# Reading a nanobody's grip on a helical protein, one mutant at a time

The binder here covers a patch made mostly of helix surface, with two short loops at its edge. The patch is mixed: nonpolar side chains lie among acidic, basic and polar ones, and small residues leave stretches of backbone exposed. It belongs to an integration host factor-like helix-two turn-helix domain-containing protein from Collinsella.

The binder is a nanobody, a single antibody domain that reaches its target mainly through three loops, CDR1, CDR2 and CDR3. Nothing described here has been made or tested in a laboratory: the structures and the binding outcomes alike are computed predictions.

Target sequence: MSLPFASSTDASTSHTRGAPEMIPNRTTDQRRKSLDKAATVRKERAIIRKDLKIGLMTFEQMLKLADAGCQAAASMRVKQAIGSMPGYGFAKTQQLMRDLHIADGKRVKGLGVRQRAALLEVFGC

Starting nanobody: QVQLVETGGGLVQAGGSLRLSCATSGFISSFYVMGWYRQAPGKERELVASISILGGTNYADSVKGRFTISRDNAKNTISLEMNSLKPDDTAVYYCNIVAANPRLPDNWGQGTQVTVSS

Here is the predicted structure of the unmutated complex.
């Protein structure tokens, strides 16, 4: 049980000016929890990408994860998801993005109904 | 086929608390994501909370800060602790999962009724 780690938080995370070497523990604890959450999402995303690559997870199943609230799937860039599929390197991924009119920075959660259907057709066959 | 049994519903006054539990017939450590959903009469089923493989959680905005999802791998259960309940939380609550094996069919249990009176 340790209270806030002695990682000394500066004043940049609050409007309180002139704070000395350490800001109140709430800010330090909130920042650490945010970093832990982000690290968890990154690790889960790596699992999803690997499982797509080796065929353990289908593209449809990845969409189901996103719909079920898995942030690692929902926040994944569509380009990264396609590029994790077997047989999809950089060039083939970019061509599919262009063919389906999917913006370069689009995330899975932002896919429209027609884009989802088109991707499922490509990968479900 | 994985079986899901929801328990813990009931009638509670606004401001009260309930804890829902979902027992599964499979090992929950082998699922990608597990979630609680709810459906009020005449509405579509909506996601309330989810927990993914490494413990990442997500909550609907309407319940954020009031509900907590958790899992117990040893007991093969997921739970939803509901605090500060409002009449708008009245619904049948269901758990569901997305399995690692894509051939396992999705199915829903009978759910557990939560009724919040004003």
């Amino acid at each position: 049980m340790s209270l806030p780690f002695a990682s000394s938080t500066d004043a940049s995370t609050s409007h309180t000016r002139g704070a000395p070497e350490m800001i109140p523990n709430r800010t330090t604890d909130q920042r650490r929890k945010s970093l832990d959450k982000a690290a968890t999402v990154r690790k889960e995303r790596a699992i999803i990408r690997k499982d797509l690559k080796i065929g353990l997870m289908t593209f449809e199943q990845m969409l189901k994860l996103a719909d079920a609230g898995c942030q690692a799937a929902a926040s994944m860039r569509v380009k990264q998801a396609i590029g994790s599929m077997p047989g999809y390197g950089f060039a083939k991924t970019q061509q599919l993005m262009r063919d389906l009119h999917i913006a370069d920075g689009k995330r899975v959660k932002g896919l429209g109904v027609r884009q989802r259907a088109a991707l499922l057709e490509v990968f479900g066959c | 086929q994985v079986q899901l049994v929801e328990t813990g519903g009931g009638l509670v006054q606004a401001g009260g608390s309930l804890r829902l539990s979902c027992a599964t017939s499979g090992f929950i450590s082998s699922f990608y994501v597990m979630g609680w959903y709810r459906q009020a009469p005449g509405k579509e089923r909506e996601l309330v909370a989810s927990i993914s493989i490494l413990g990442g959680t997500n909550y609907a905005d309407s319940v954020k800060g009031r509900f907590t999802i958790s899992r117990d791998n040893a007991k093969n259960t997921i739970s939803l602790e509901m605090n500060s309940l409002k009449p708008d939380d009245t619904a049948v609550y269901y758990c569901n999962i997305v399995a690692a094996n894509p051939r396992l069919p999705d199915n829903w249990g009978q759910g557990t009724q939560v009724t919040v009176s004003s």

Numbering simply counts along each chain, so it differs from standard antibody schemes.

## The starting contacts

In CDR1, the binder's Tyr32 hydrogen-bonds to the target's Asp51 and packs on Met57 and Leu65, while Val33 packs on Leu65 and Ala68. In CDR2, Ser50 hydrogen-bonds to the backbone of Ala68, Ser52 to Glu44, and Asn58 to Gln71. Leu54 lies on Lys43, Glu44 and Ile47. In CDR3, Val98 meets Leu65, Ala99 and Ala100 make backbone hydrogen bonds to Gln61, and Pro102 packs on Thr58.

## The tips of CDR2 and CDR3

The first mutant joins I53E in CDR2 to P102S in CDR3. Against the parent sequence, the pair likely wins on binding. Ile53 only grazes Glu44, and so does Glu53. Pro102 gives up Thr58, and Ser102 lightly meets Gln61. The binder also shifts: Phe31 now packs on Glu44, Ile48 and Leu65, while Tyr32 loses its firm contacts. Phe31's new nonpolar contacts may help, but neither replacement can be credited alone. Both carry forward.

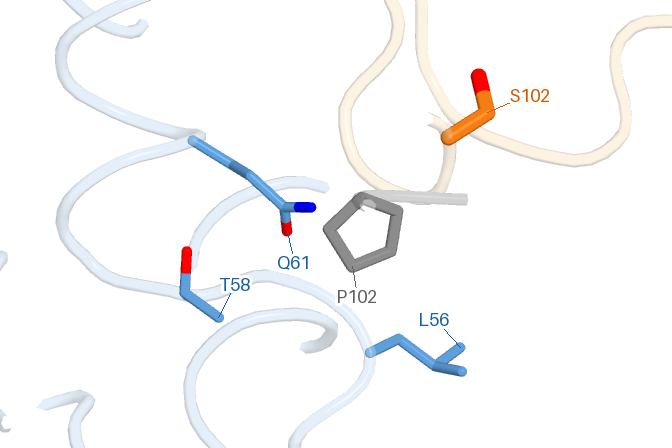
P102S in close-up, with the old side chain gray, the new one orange, and the target's Leu56, Thr58 and Gln61 blue. Throughout, dashed lines are the polar contacts of just the one model drawn; the description keeps to bonds found in a majority of the models.

## Across CDR1 and CDR2

The next mutant combines F31Y and Y32R in CDR1 with S50Y and E53N in CDR2. With these four, the binder likely ranks far below the parent sequence. In the parent, Phe31 packs on Glu44, Ile48, Leu65 and Cys70, Ser50 hydrogen-bonds to the backbone of Gly69, and Tyr32 and Glu53 make only light contacts. The mutant has no trustworthy predicted placement, so its contacts can't be read. Tyrosine's bulk at 50, where a small serine fits, may be one problem. The parent stays.

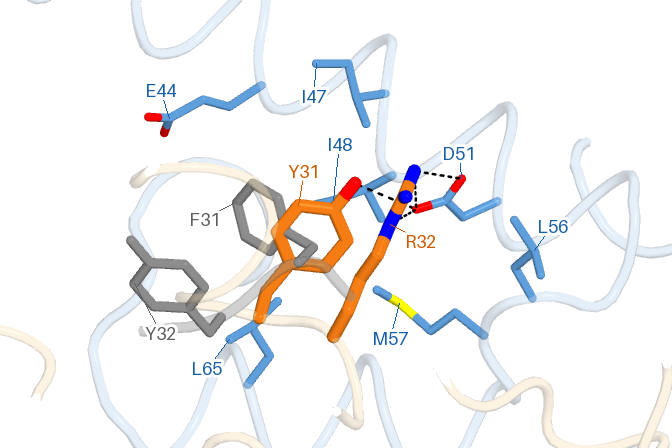
F31Y and Y32R in close-up, with the target's Glu44, Ile47, Ile48, Asp51, Leu56, Met57 and Leu65.

Two CDR2 replacements follow, S52H and L54Y. Against the target, this form is predicted to perform far worse than the parent sequence. Ser52's hydrogen bond to Glu44 and Leu54's packing on Lys43, Glu44 and Ile47 can no longer be traced, because the modelled complex is unreliable. Histidine is much bulkier than serine and may crowd Glu44, though the pair isn't separated. The parent is unchanged.

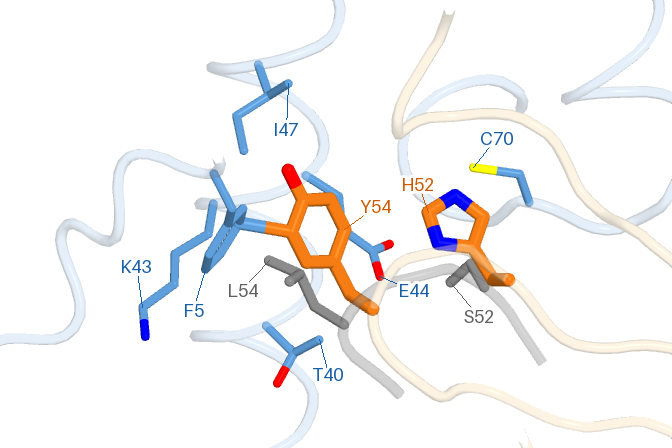
L54Y and S52H in close-up, with the target's Phe5, Thr40, Lys43, Glu44, Ile47 and Cys70.

## Position 54 and its neighbors

Here L54F in CDR2 comes with R103S in CDR3. Together they may render the binder about as potent as the parent sequence, by prediction. Phe54 keeps all of Leu54's contacts: packing on Lys43, Glu44 and Ile47, plus the backbone hydrogen bond to Glu44. Position 103 has no steady contact before or after. One large nonpolar side chain probably stands in for another. The parent stays as it is.

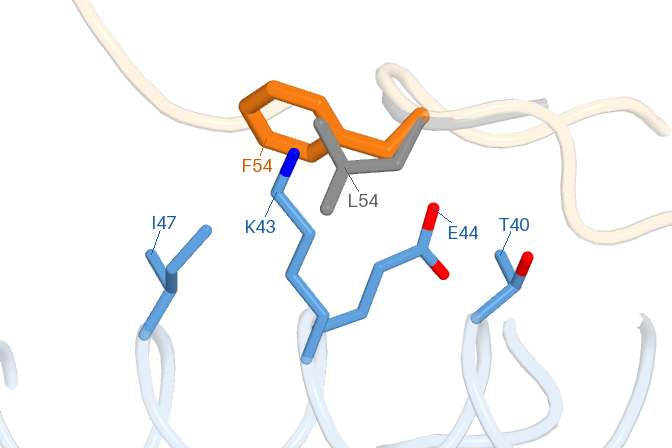
L54F in close-up, with the target's Thr40, Lys43, Glu44 and Ile47.

Another mutant carries L54Q and G55S in CDR2 and V98I in CDR3. We'd expect its binding to be much weaker than the parent sequence's. Gln54 still packs on Glu44 and Ile47 but loses Lys43 and the backbone hydrogen bond to Glu44. Gly55's light contacts with Thr40 and Glu44 vanish at Ser55, and Ile98 keeps Leu65 and Ala68 but not Lys64. Phe31 gains Asp51 and Met57, while Val33 loses Ala68 and Ser50 loses Gly69. Polar glutamine may suit the nonpolar part of this site poorly. None of the three is kept.

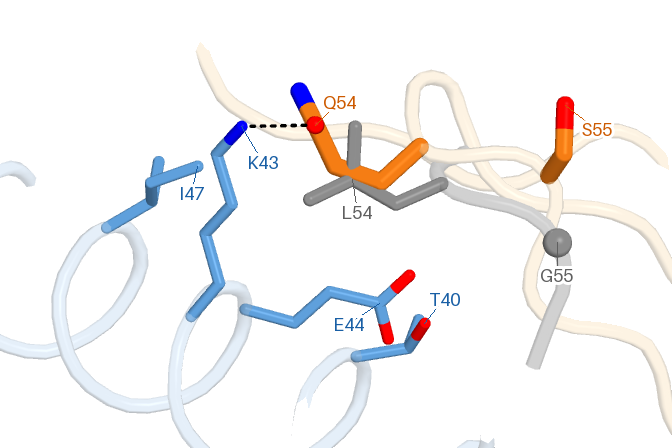
L54Q and G55S in close-up, with the target's Thr40, Lys43, Glu44 and Ile47.

V98I returns, now with L54P. In silico, the pair should sharply lower affinity for the target. Leu54's contacts with Lys43, Glu44 and Ile47, and Val98's with Lys64, Leu65 and Ala68, have no dependable counterpart in the mutant's model. Proline is nonpolar but smaller than leucine, and may cover less of the surface. The parent remains.

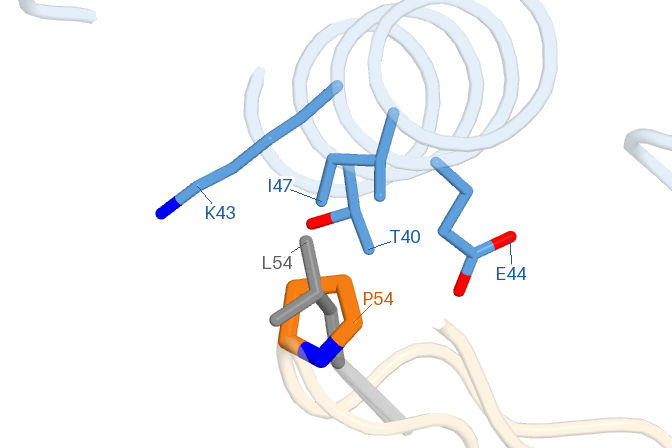
L54P in close-up, with the target's Thr40, Lys43, Glu44 and Ile47.

## From the center to the loop edges

This mutant makes four replacements: V33Y in CDR1, G56Y in CDR2, and V98E and N101I in CDR3. Against the parent sequence, it likely loses badly on binding. Val33 packs on Ala68 and Cys70, and Val98 on Lys64, Leu65 and Ala68; Gly56 and Asn101 touch the target only lightly. The model offers no believable arrangement to replace these. Glutamate's charge at 98, beside Leu65 and Ala68, may be one cost among several. The parent holds.

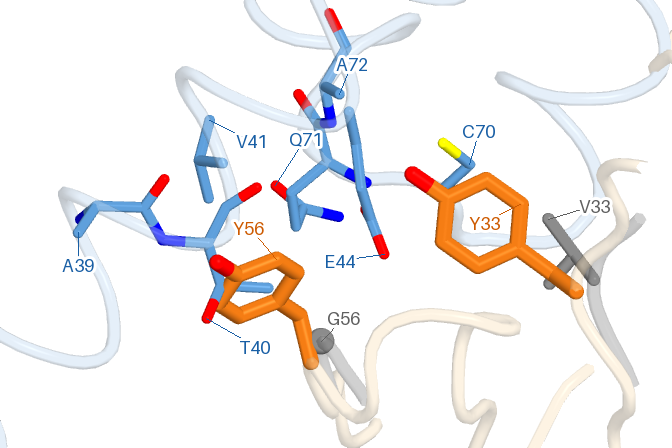
V33Y and G56Y laid onto the parent's pose, with the target's Ala39, Thr40, Val41, Glu44, Cys70, Gln71 and Ala72.

Next come E53S in CDR2 and D106F in CDR3. With both, the binder likely ranks far below the parent sequence. Glu53 only brushes Glu44, and Asp106 has no steady contact with the target. The mutant's placement is too uncertain to interpret, so the contacts don't explain the size of the loss. Neither replacement is kept.

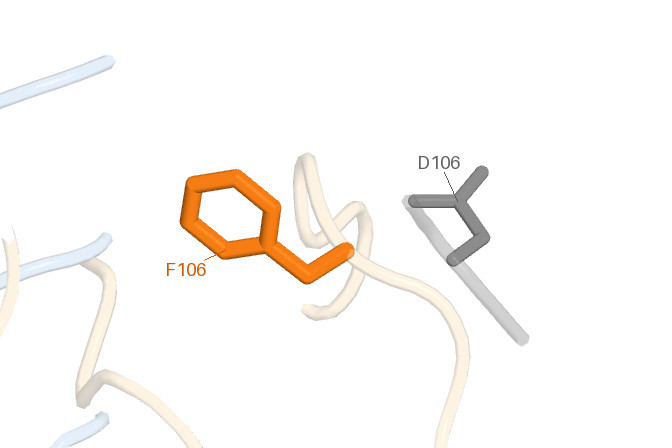
D106F laid onto the parent's pose, with no target residue close enough to be drawn.

S52N and G55Y sit close together in CDR2. Against the target, the double mutant is predicted to perform far worse than the parent sequence. Ser52 starts with a hydrogen bond to Glu44, and Gly55 lies lightly against Thr40 and Glu44; neither contact can be followed into a reliable model of the mutant. Tyrosine is far larger than glycine and may not fit there. The parent is still the one to beat.

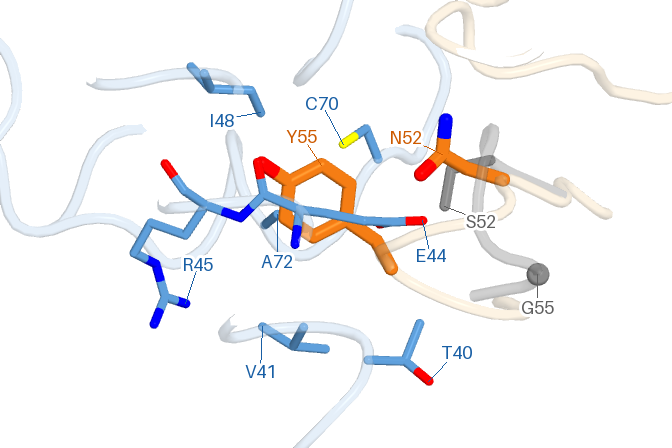
G55Y and S52N laid onto the parent's pose, with the target's Thr40, Val41, Glu44, Arg45, Ile48, Cys70 and Ala72.

## The middle of CDR2 and the tip of CDR3

The next mutant has S52T and N58Y in CDR2 and S102N in CDR3. The trio may render the binder more potent than the parent sequence, by prediction. Thr52 keeps the hydrogen bond to Glu44 and adds packing on Glu44 and Cys70. Tyr58 trades Asn58's contacts with Gln71 for packing on Gly69, and Asn102 meets Gln61 as lightly as Ser102 did. Ser50's hydrogen bond moves from the backbone of Gly69 to that of Ala68, and Leu54 loses its backbone bond to Glu44. Threonine's extra nonpolar bulk may contribute. All three replacements join the parent.

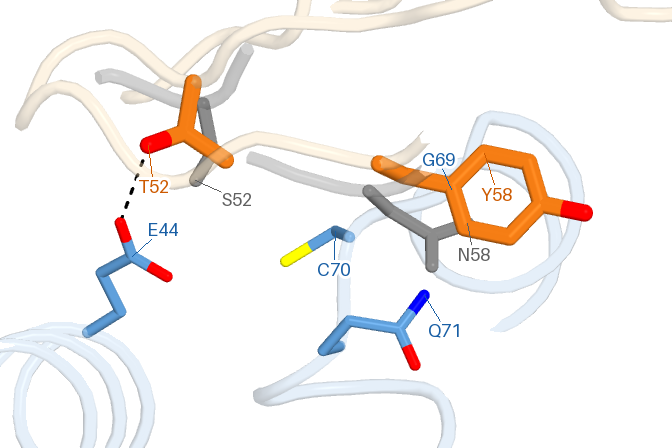
S52T and N58Y in close-up, with the target's Glu44, Gly69, Cys70 and Gln71.

Four replacements come next: V33I in CDR1, L54Y in CDR2, and N101D and N102H in CDR3. For this mutant, we'd expect binding to be stronger than the parent sequence's. Ile33 keeps Ala68 and Cys70 and swaps Leu65 for Gly69. Tyr54 holds Lys43 and Glu44 and adds Ile47, while Asp101 stays on Leu56. Where Asn102 only touches Gln61, His102 packs on Gln61 and Thr58 and hydrogen-bonds to Leu56's backbone through both its side chain and its own backbone. Ala99 gains a backbone bond to Gln61, and Thr52 loses Cys70. The broader contact may help, with credit shared. The parent now carries all four.

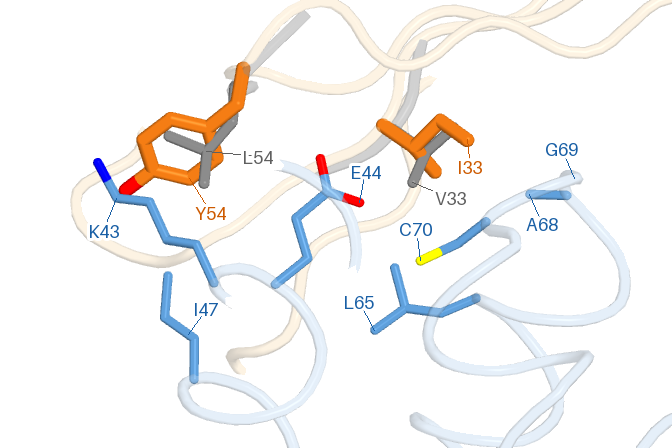
L54Y and V33I in close-up, with the target's Lys43, Glu44, Ile47, Leu65, Ala68, Gly69 and Cys70.

H102G and R103P are neighbors in CDR3. In silico, they should lower affinity for the target. Gly102 makes a backbone hydrogen bond to Gln61 but loses His102's bonds to Leu56 and its packing on Thr58 and Gln61. Position 103 shifts from a light touch on Leu56 to one on Gln61. Ile33 gains Leu65, but Ala99 loses its bond to Gln61 and Asp101 its packing on Leu56. Glycine has no side chain to cover this edge, which may matter. The parent stays.

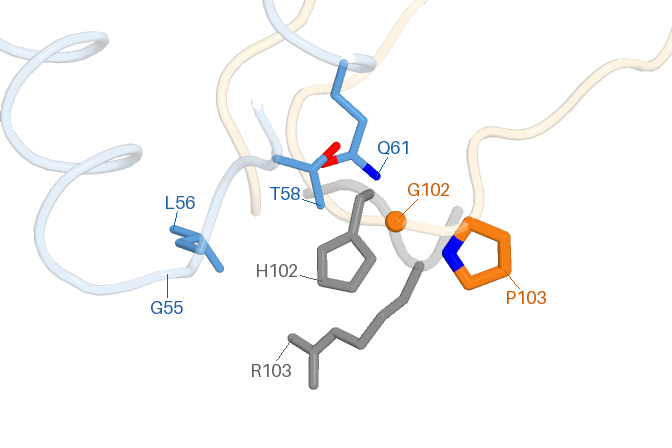
H102G and R103P in close-up, with the target's Gly55, Leu56, Thr58 and Gln61.

## The CDR1 core and its surroundings

I33L in CDR1 is paired with D101N in CDR3. Against the parent sequence, this mutant likely loses by a wide margin. Leu33 keeps Ala68 and Cys70 but trades Gly69 for Leu65, and Asn101 swaps Asp101's packing on Leu56 for a light touch on Gln61. The binder shifts too: Tyr32 regains Asp51, Met57 and Leu65, while Phe31 leaves Glu44, Ile47 and Leu65. Losing that aromatic coverage may be costly. Neither replacement is kept.

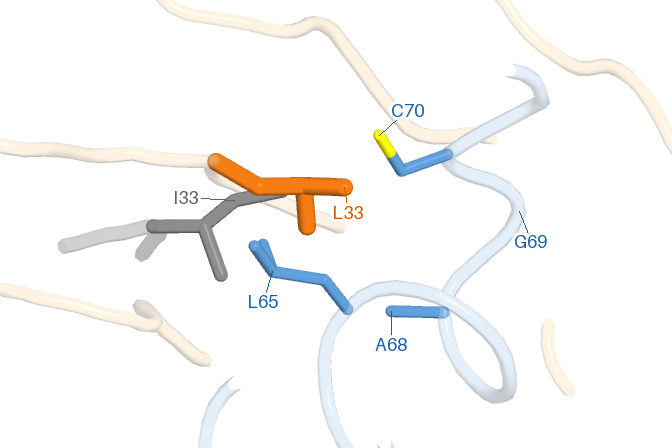
I33L in close-up, with the target's Leu65, Ala68, Gly69 and Cys70.

Four CDR2 replacements arrive together: S50Q, T52I, Y54K and G56S. With them, the binder likely ranks far below the parent sequence. At stake are Ser50's bond to the backbone of Ala68, Thr52's bond to Glu44, Tyr54's packing on Lys43, Glu44 and Ile47, and Gly56's light contacts. The mutant's pose can't be trusted. Isoleucine's side chain cannot hydrogen-bond to Glu44 as threonine's does, a likely part of the loss. The parent is untouched.

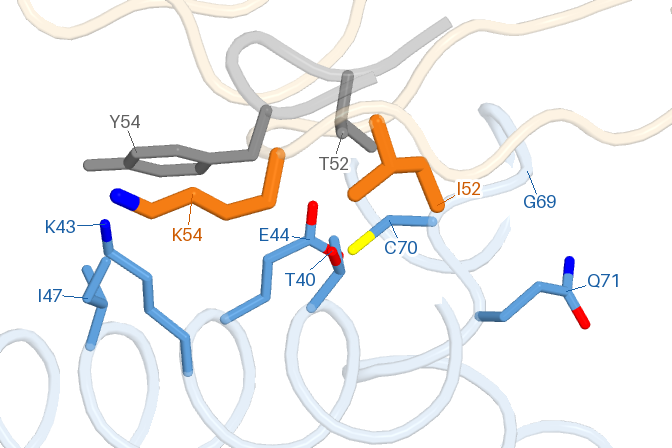
Y54K and T52I laid onto the parent's pose, with the target's Thr40, Lys43, Glu44, Ile47, Gly69, Cys70 and Gln71.

F31I and I33L in CDR1 now meet A100W in CDR3. Against the target, this form is predicted to perform far worse than the parent sequence. Phe31 packs on Glu44, Ile47, Ile48, Leu65 and Cys70; Ile31 holds nothing steadily. Leu33 again trades Gly69 for Leu65. Trp100 turns Ala100's scattered light touches into packing on Leu56 and a backbone bond to Gln61. As the binder shifts, Tyr32 gains Met57 and Leu65 and Thr52 gains Cys70, but Val98 loses Ala68, Asp101 loses Leu56, and His102 loses its backbone-to-backbone bond with Leu56. Isoleucine, smaller and not aromatic, may be a poor stand-in for Phe31. The parent stays.

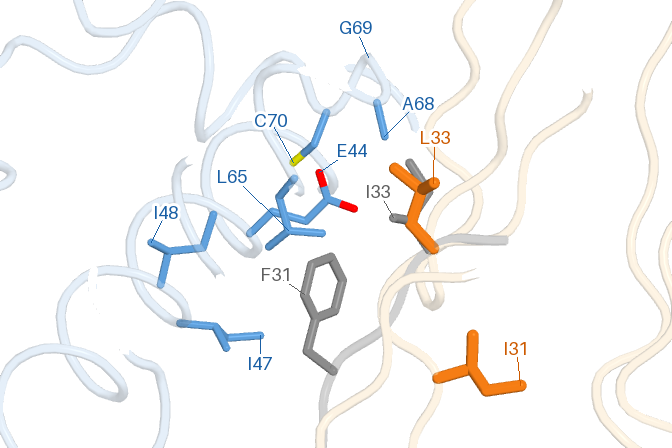
I33L and F31I in close-up, with the target's Glu44, Ile47, Ile48, Leu65, Ala68, Gly69 and Cys70.

The next set is S30L and I33L in CDR1 with Y58K in CDR2. It may render the binder far less potent than the parent sequence, by prediction. Ser30 barely meets Leu56, Ile33 packs on Ala68, Gly69 and Cys70, and Tyr58 packs on Gly69. No settled pose shows what replaces them. Swapping Tyr58's aromatic ring for a charged lysine may hurt, but the three changes can't be separated. All are dropped.

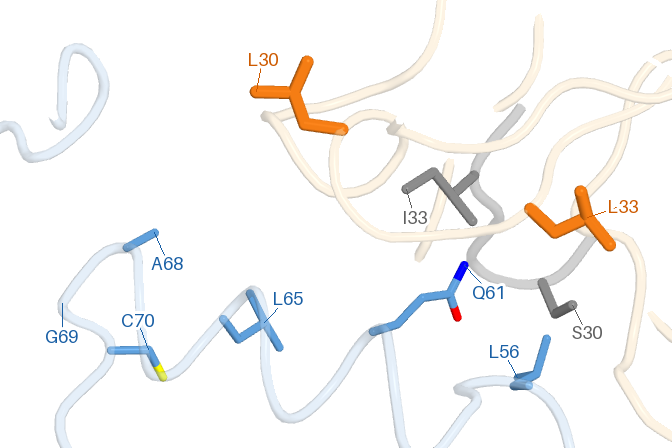
I33L and S30L in close-up, with the target's Leu56, Gln61, Leu65, Ala68, Gly69 and Cys70.

S30K and F31Y in CDR1 are joined by S50I in CDR2. For this mutant, we'd expect binding to be much weaker than the parent sequence's. Ser30's contact is slight, but Phe31 covers five target residues and Ser50 hydrogen-bonds to the backbone of Ala68. The model gives no firm view of the new side chains. Isoleucine's side chain can't make Ser50's hydrogen bond, which may be part of the cost. The parent is kept.

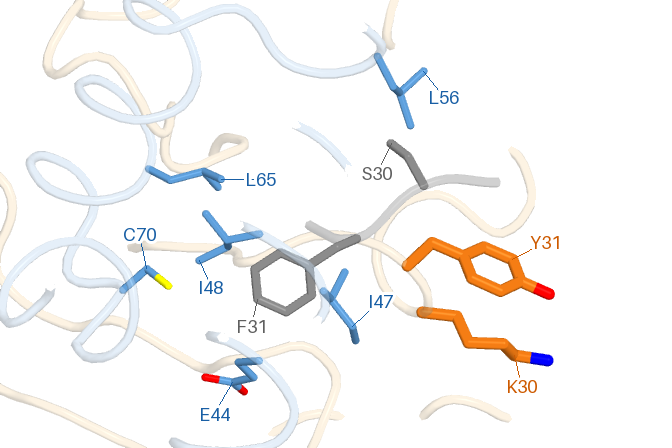
F31Y and S30K laid onto the parent's pose, with the target's Glu44, Ile47, Ile48, Leu56, Leu65 and Cys70.

I33V in CDR1 is tried with H102P in CDR3. In silico, the pair should leave affinity for the target about the same. Val33 keeps Ala68 and Cys70 but loses Gly69. Pro102 keeps only the packing on Gln61, giving up Thr58 and both bonds to Leu56, while Thr52 gains Cys70. Valine and isoleucine are similar nonpolar side chains, so that swap may be mild; the contacts don't explain why losing His102's bonds appears to cost so little. The parent keeps Ile33 and His102.

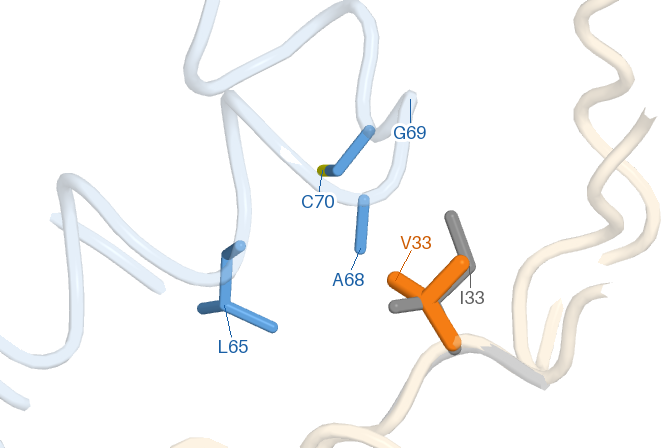
I33V in close-up, with the target's Leu65, Ala68, Gly69 and Cys70.

## The best design

The best design overall is the mutant that brought in Ile33, Tyr54, Asp101 and His102, on top of Glu53, Thr52 and Tyr58 from earlier rounds. It is predicted to bind far better than the starting nanobody. Its modelled interface also includes a salt bridge from Asp106 to the target's Lys64.

Final nanobody: QVQLVETGGGLVQAGGSLRLSCATSGFISSFYIMGWYRQAPGKERELVASITEYGGTYYADSVKGRFTISRDNAKNTISLEMNSLKPDDTAVYYCNIVAADHRLPDNWGQGTQVTVSS

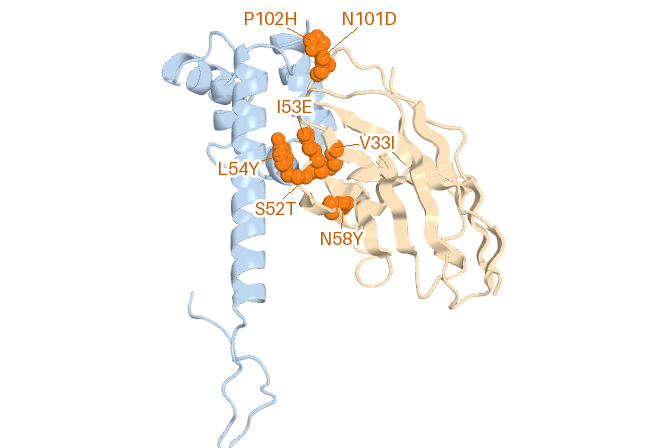
The whole final complex, with the target pale blue, the binder pale orange, and side chains that differ from the start shown as orange spheres.

## What this target wants from a binder

The predictions favor an aromatic, nonpolar side chain at 31, spread over Glu44, Ile47, Ile48, Leu65 and Cys70. Phenylalanine is the safe choice: tyrosine and isoleucine appear only in mutants that fare far worse, though always with other changes. At 33, valine or isoleucine suits Ala68 and Cys70, while leucine and tyrosine appear only in heavy losses, again in company.

In CDR2, position 50 favors a small serine that can hydrogen-bond to the target's backbone. Position 52 favors a compact side chain that bonds to Glu44, serine or better threonine. Position 54 wants a large, mostly nonpolar side chain over Lys43, Glu44 and Ile47: leucine and phenylalanine look interchangeable, and tyrosine works in the final setting but not beside His52. Glutamine, proline and lysine there all accompany large losses. Glycine looks safest at 55 and 56, and tyrosine at 58 serves better than lysine.

In CDR3, valine at 98 suits Lys64, Leu65 and Ala68, and a charged glutamate there is best avoided. Position 102 is more forgiving: histidine adds contacts, proline seems tolerable, and glycine looks risky. Because most replacements were tried in groups, these are leanings to test one at a time, not settled rules.